The target was a bacterial DUF3277 family protein, possibly a single domain of it.

Target sequence: MGQVKTYNAKEVTIACGSHLVTGLADDSFVSMESGGDGITYKYGCDGEIARAVSPNNTLLIKVTLLQTSDSNSFFQKQHNIDMSPGGDGTFPIMVKDMRGGLLAQADQAWVTKPATRVRGKESNNNEWEIQTGEATMEE

Starting minibinder sequence: SKKNRRIVRRTFKRIRRKLKKAPDPRKAFKRIVRREIGKVKNKRLRRRMFKAVREAMKRQKGRDLYLGAYLERIRRKAVAQEEADDNQ

A model of the two together, with the target as the first chain:
Amino acid sequence: MGQVKTYNAKEVTIACGSHLVTGLADDSFVSMESGGDGITYKYGCDGEIARAVSPNNTLLIKVTLLQTSDSNSFFQKQHNIDMSPGGDGTFPIMVKDMRGGLLAQADQAWVTKPATRVRGKESNNNEWEIQTGEATMEE
Amino acid sequence: SKKNRRIVRRTFKRIRRKLKKAPDPRKAFKRIVRREIGKVKNKRLRRRMFKAVREAMKRQKGRDLYLGAYLERIRRKAVAQEEADDNQ
């Protein structure tokens, strides 16, 4: 259904609008899961031309930040705005490799829930889950 | 309230299920949403749920609102508003 690509945090950079994500935990991974809750059409059987299976074009992106990262404040702010009445805390997202090659891009992404505390080597870290709308992912 | 939050979750689950079965979910989206949210008896809750859908339609111009990710976002926003009301 979907695929998962996992990158060592040292291998990628992540931009959320004008905000460059910083403070990724050194022992962490950035995961990007293609797929999700897409709507699947079945092929017609009785002389119909088959309806195409609707591909899932969204990404679920997980990042782990040091507690001291300023990006925690950015993600928390965006989530708060998105949950407020009439608010829109969405942002474009771009994930690039260390050479600047585009790995993934979406015009809209949003933080789905408050950070989850995760154990790191030296301190607790914050895991953030970012859901996109329509996205492209480099193969 | 807790009951209202459950109604929102259940209603959007039905909408998603019906959209998965529709021959053309883009054409069916408004009809299915109107019918399922219209079943909600509490007037204030029903109005809030329609508002959440209208806001999503306004912001998502030309995008596929029938995709589960967008439906889930709409559901979460509606539930968050119910939680805010409970805290008042």

Every structure and outcome described here was computed, and none was measured in the lab.

The first design put phenylalanine in place of Tyr70 and isoleucine in place of Arg73, both in the binder's fourth helix. Tyr70 had hydrogen-bonded to the target's Gln108 and rested against Trp110 and Gly133, while Arg73 had formed salt bridges with Asp82 and Asp88 and also lain against Trp110. The predicted effect was to weaken binding relative to the starting sequence, which stayed the parent, meaning the best design so far. The variant could not be placed reliably on the target. Losing the hydroxyl, the positive charge or both may have been responsible.

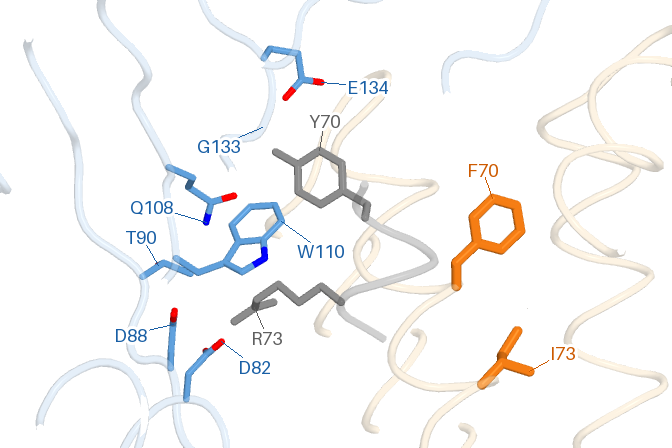
Phenylalanine in place of Tyr70 and isoleucine in place of Arg73, overlaid on the parent's pose near target Asp82, Asp88, Gln108 and Trp110, with old side chains gray, new ones orange and target residues blue. Only one of the repeated predictions is pictured each time, with dashes for its possible hydrogen bonds; the text follows the consensus of the predictions, so the two can differ.

The next design had lysine in place of Arg59, in helix 3, and phenylalanine in place of Ala69, in helix 4. Arg59 had made a salt bridge with the target's Asp88 and a hydrogen bond to the Gly86 backbone, and Ala69 had sat against Thr58 and Gln131. Against the parent, this was predicted to be a poorer binder. Its pose was uncertain. Lysine kept the charge, and a ring may have been too bulky for the alanine's site, but the two effects could not be separated.

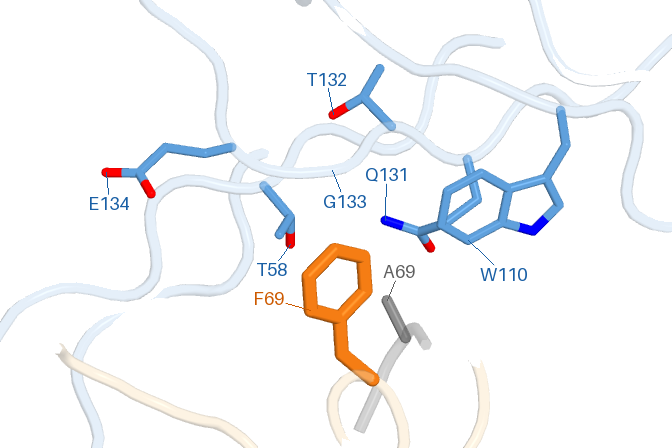
Phenylalanine in place of Ala69, with target Thr58, Trp110 and Gln131.

Glutamate in place of Pro25 changed a helix 2 residue that had leaned on the target's Ile39. This binder came out as a weaker predicted hit than the parent. No dependable binding mode emerged. A charged side chain probably suited the hydrophobic isoleucine less well than proline's compact ring.

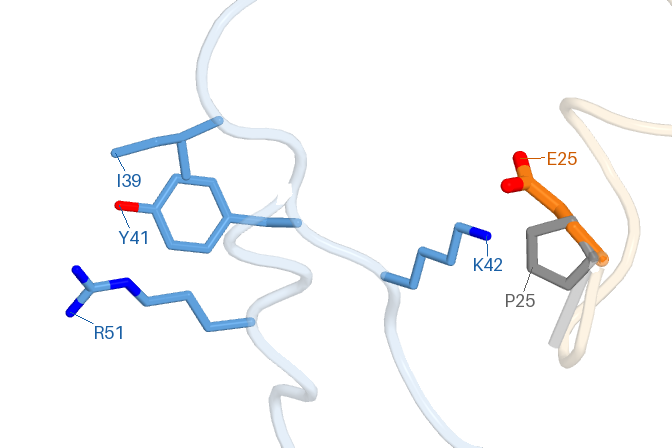
Glutamate in place of Pro25, with target Ile39 and Tyr41.

Glutamine in place of Arg63, in the loop before helix 4, was paired with asparagine in place of Tyr70. Both original residues had hydrogen-bonded to the target's Gln108, and the tyrosine had also covered Trp110 and Gly133. The modelled complex was likely looser than the parent's, and its geometry was unresolved. Amides can still form hydrogen bonds, but these shorter side chains may have lacked the necessary reach or surface.

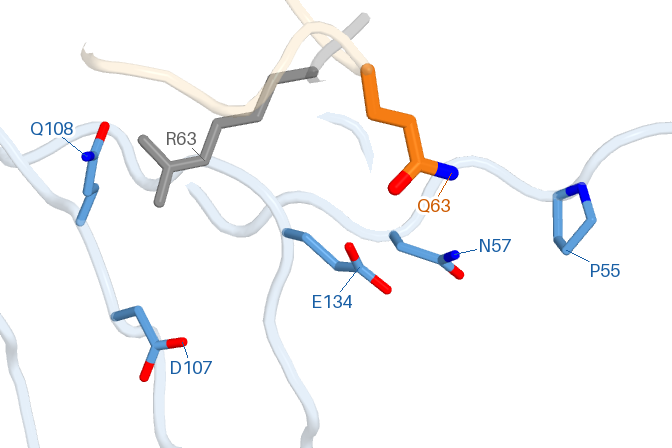
Glutamine in place of Arg63, with target Asp107, Gln108 and Glu134.

Another design carried methionine in place of Lys20, in helix 1, and valine in place of Gln60, in helix 3. Lys20 had made no lasting contact, whereas Gln60 had hydrogen-bonded to the target's Gln108. Modeling suggested that the binder lost affinity. There was no trustworthy pose to inspect. Valine's side chain cannot hydrogen-bond and fits helices less well, which made it a plausible, though unproven, cause.

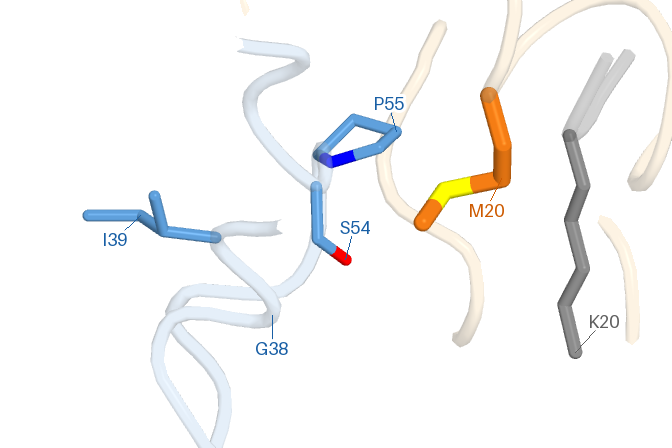
Methionine in place of Lys20, with target Gly38, Ile39 and Pro55.

Tyrosine in place of Arg59 and glutamate in place of Arg63 altered the binder's contacts with the target's Gly86 and Asp88, and with Gln108, respectively. What these substitutions did, in the prediction, was weaken binding. The binder's position was again unclear. Reversing the charge at 63 may have been costly near the target's acidic Asp107 and Glu134, although the tyrosine could also have contributed.

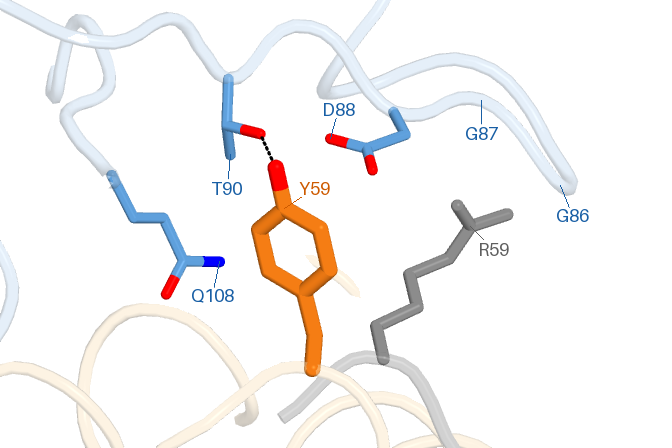
Tyrosine in place of Arg59, with target Gly86, Gly87 and Asp88.

Serine in place of Pro23, in a binder loop, came with tyrosine in place of Lys77, in helix 4. Pro23 had only grazed the target's Tyr41, while Lys77 had hydrogen-bonded to the backbone of Asp82 and Gly87. Compared with the parent, the pair was predicted to leave a poorer binder, with no well-defined placement. Backbone carbonyls probably suited a flexible, positively charged donor better than a stiff ring, but removing the proline may also have loosened the loop.

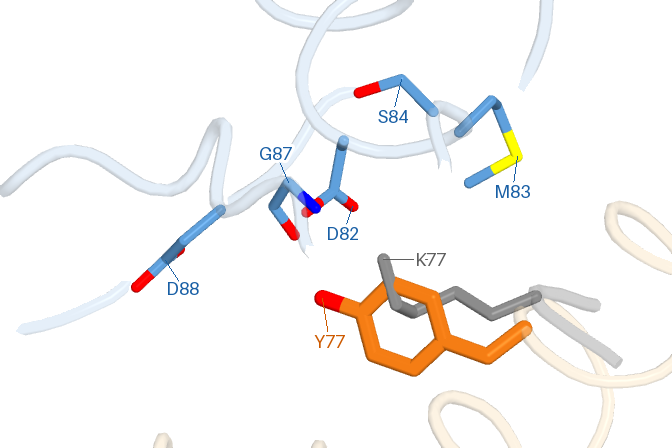
Tyrosine in place of Lys77, overlaid on the parent's pose, with target Asp82, Met83 and Gly87.

The following design had glutamate in place of Ile7, in helix 1, and phenylalanine in place of Arg73. Ile7 had no persistent partner on the target, and Arg73 had engaged Asp82, Asp88 and Trp110. The result was a weaker computed hit than the parent, and it lacked a credible pose. Like isoleucine earlier, phenylalanine could not pair with the aspartates. That pointed to a need for positive charge at 73, though neither substitution was made alone.

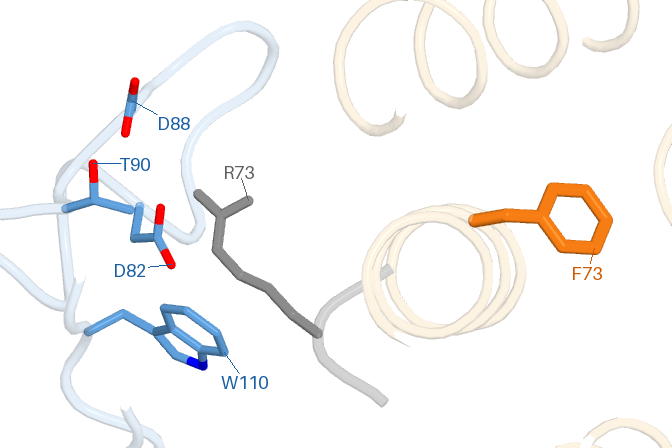
Phenylalanine in place of Arg73, overlaid on the parent's pose, with target Asp82, Asp88 and Trp110.

Aspartate in place of Pro25 revisited the binder's contact with the target's Ile39. The complex was expected to be looser than the parent's. Its arrangement remained in doubt. With both acidic residues now tried alone, the likely explanation was that this spot disfavored negative charge, depended on proline's shape, or both.

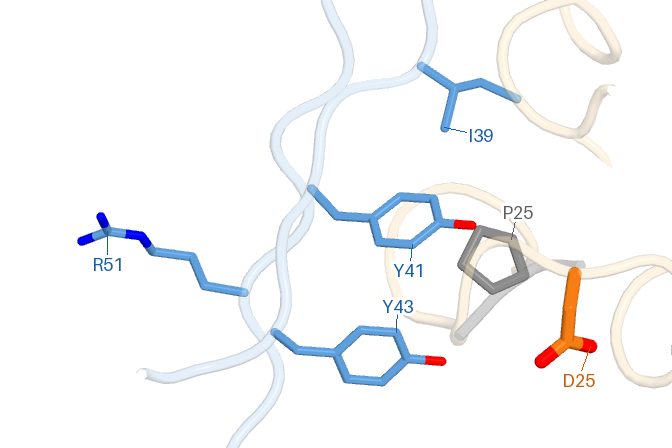
Aspartate in place of Pro25, with target Ile39, Tyr41 and Arg51.

Phenylalanine in place of Tyr66 removed the hydroxyl from a binder loop residue that had rested on the target's Ile39. Modeling suggested that the binder roughly retained its affinity, and the parent was kept. The hydroxyl therefore seemed dispensable, but the pose was too uncertain to confirm that the ring stayed put.

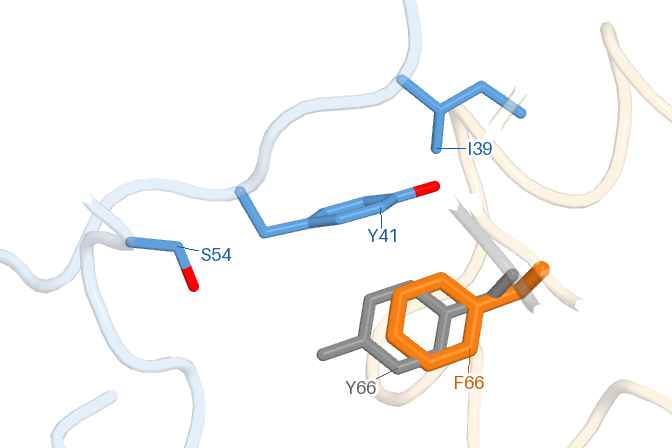
Phenylalanine in place of Tyr66, with target Ile39, Tyr41 and Ser54.

Glutamine in place of Arg59 was combined with arginine in place of Lys77. Arg59 had engaged the target's Asp88 and Gly86 backbone, and Lys77 the backbone of Asp82 and Gly87. The predicted effect was to strengthen binding, and this design became the parent. Gln59 gave up the salt bridge but stayed against Asp88 and hydrogen-bonded to the Gly86 and Gly87 backbone. Arg77 kept the lysine's hydrogen bonds, added a salt bridge with Asp82 and lay against Met83. The binder's Asp64 also no longer sat close to the like-charged Glu134. Arginine's broad guanidinium group may have fitted this oxygen-rich site better, though either substitution could have supplied the gain.

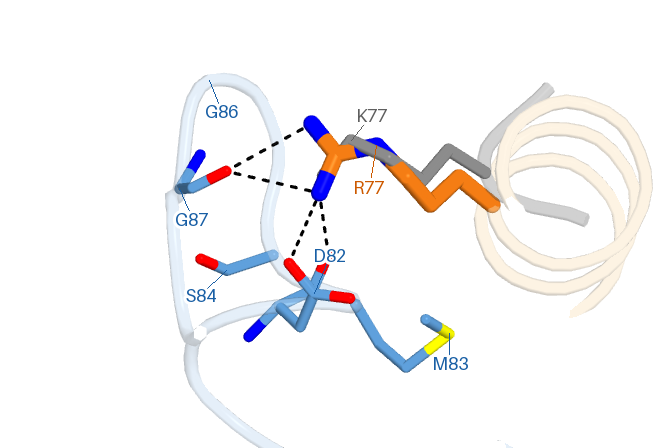
Arginine in place of Lys77, with target Asp82, Met83 and Gly87.

On that parent came methionine in place of Leu67, in the loop, and tryptophan in place of Gln81, in helix 4. Leu67 had held no regular contact, and Gln81 had just brushed the target's Pro85. Against the parent, this was predicted to be a better binder, and both substitutions were carried forward. Met67 met the target's Asn56, while Trp81 lay across Ser84 and Pro85 and hydrogen-bonded to the Met83 backbone. The binder's Gln59 lost its bond to Gly86, and its backbone took over from Gln60 in bonding to Gln108. An indole offers both a flat face for proline and a hydrogen-bond donor, which plausibly helped, but its share was not isolated.

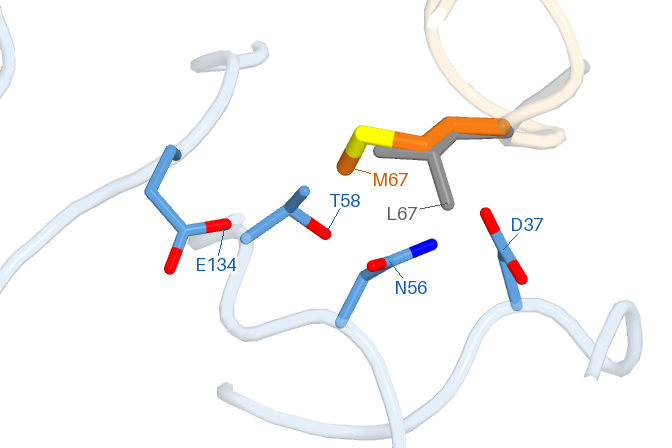
Methionine in place of Leu67, with target Asp37, Asn56 and Thr58.

Asparagine in place of Arg76 shortened a helix 4 residue that had lain against the target's Thr112 and hydrogen-bonded to its backbone. This binder was a stronger predicted hit and became the parent. Asn76 only skimmed Met83 and Thr112, the binder's Met67 left Asn56, and its Asp64 was again close to Glu134. These contacts did not explain the improvement.

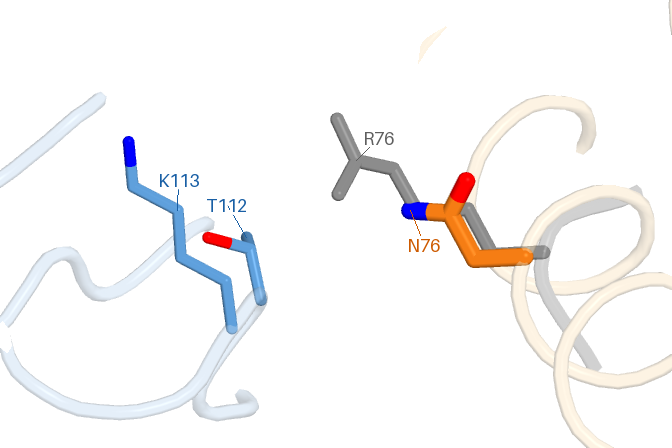
Asparagine in place of Arg76, with target Thr112 and Lys113.

Phenylalanine in place of Tyr66 returned, now with leucine in place of Ala69. Tyr66 had touched the target's Ile39, and Ala69 had nestled against Thr58, Trp110 and Gln131. The modelled complex was likely far looser than the parent's, so both were dropped. Phe66 kept the Ile39 contact, while Leu69 reached Asp37 and lost Trp110. The binder's Leu19 and Lys20 now met Ile39, but its Gly68 lost a backbone hydrogen bond to Asp37, and Asp64 and Met67 left Glu134. Since Phe66 alone had changed little on an earlier parent, crowding at 69 seemed the likelier cause, consistent with the earlier phenylalanine there.

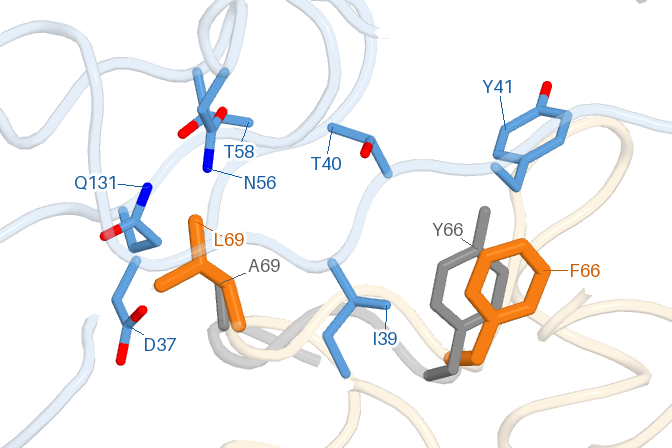
Leucine in place of Ala69 and phenylalanine in place of Tyr66, with target Asp37, Ile39, Thr58 and Gln131.

Isoleucine in place of Tyr66 was tried with glutamate in place of Trp81. The tyrosine had contacted the target's Ile39, and the tryptophan Met83, Ser84 and Pro85. Modeling suggested that the binder lost a great deal of affinity, and the parent stood. No convincing pose was found. Both substitutions removed aromatic surface, and glutamate could not replace the indole's hydrogen-bond donor, so either may have mattered.

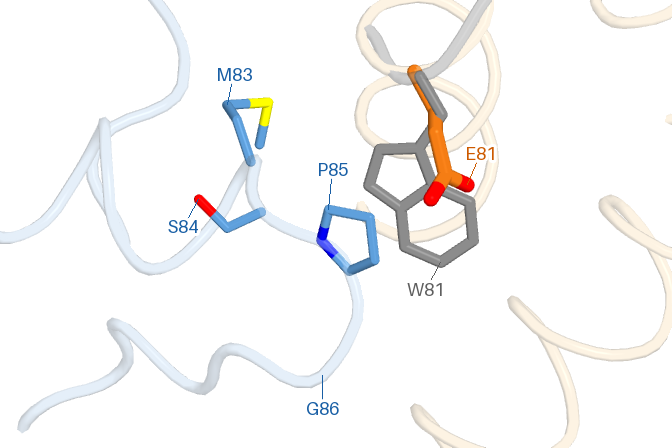
Glutamate in place of Trp81, overlaid on the parent's pose, with target Met83, Ser84 and Pro85.

Asparagine in place of Asp64 was paired with leucine in place of Met67, restoring the original residue there. Asp64 had sat near the target's negatively charged Glu134, and Met67 had touched that same residue. What the pair did to predicted binding was strengthen it, and both were kept. Asn64 lay against Glu134 and hydrogen-bonded to it, while Leu67 made only glancing contacts. The binder's Leu19 reached Ile39 and its Arg26 reached Tyr41, though Gly68 lost its bond to Asp37. Turning a repulsion into a hydrogen bond was the likely benefit, although the leucine may have contributed.

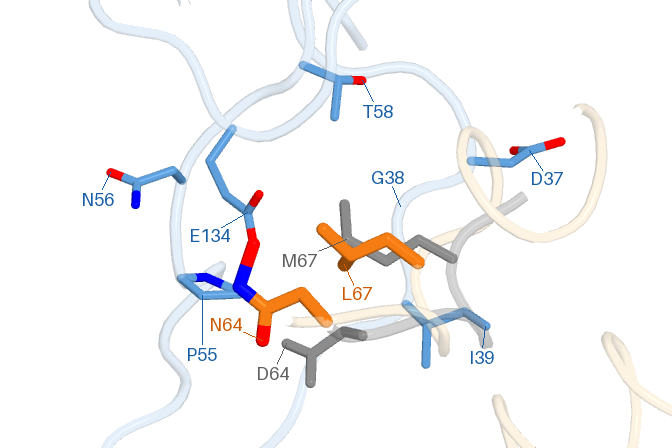
Leucine in place of Met67 and asparagine in place of Asp64, with target Ile39, Pro55, Thr58 and Glu134.

That design was the best overall, predicted to bind far better than the start and with a confidently modelled interface. Its new residues were Gln59, Asn64, Asn76, Arg77 and Trp81.

Final sequence: SKKNRRIVRRTFKRIRRKLKKAPDPRKAFKRIVRREIGKVKNKRLRRRMFKAVREAMKQQKGRNLYLGAYLERIRNRAVAWEEADDNQ

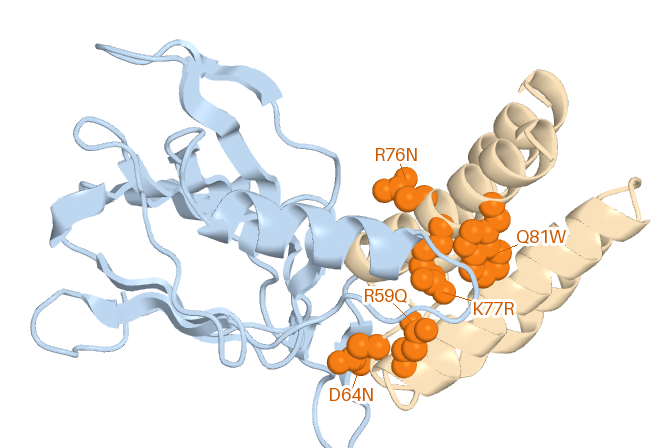
The whole final complex, with the target pale blue, the binder pale orange and side chains that differ from the start as orange spheres.

The predictions favored a binder whose fourth helix carried the center of the interface: arginines at 73 and 77 facing the target's Asp82, with Arg73 also reaching Asp88, tyrosine at 70 against Gln108 and Trp110, a small residue at 69, and tryptophan at 81 over Pro85. Around these, the favored design had neutral amides at 59, 60 and 64 for the target's Gly87 backbone, Gln108 and Glu134, and arginines at 16 and 63 for Asp37 and Asp107. Proline at 25 and an aromatic ring at 66 covered the target's Ile39 and Tyr41, and asparagine was preferred to arginine at 76 for unclear reasons.

The clearest thing the predictions disfavored was an acidic residue at binder position 25. On the less certain evidence of paired substitutions, they also argued against bulk at 69, hydrophobic or aromatic replacements for the positive charges at 73 and 77, removing the hydrogen-bonding groups at 60 and 70, and acidic side chains at 63, 64 or 81.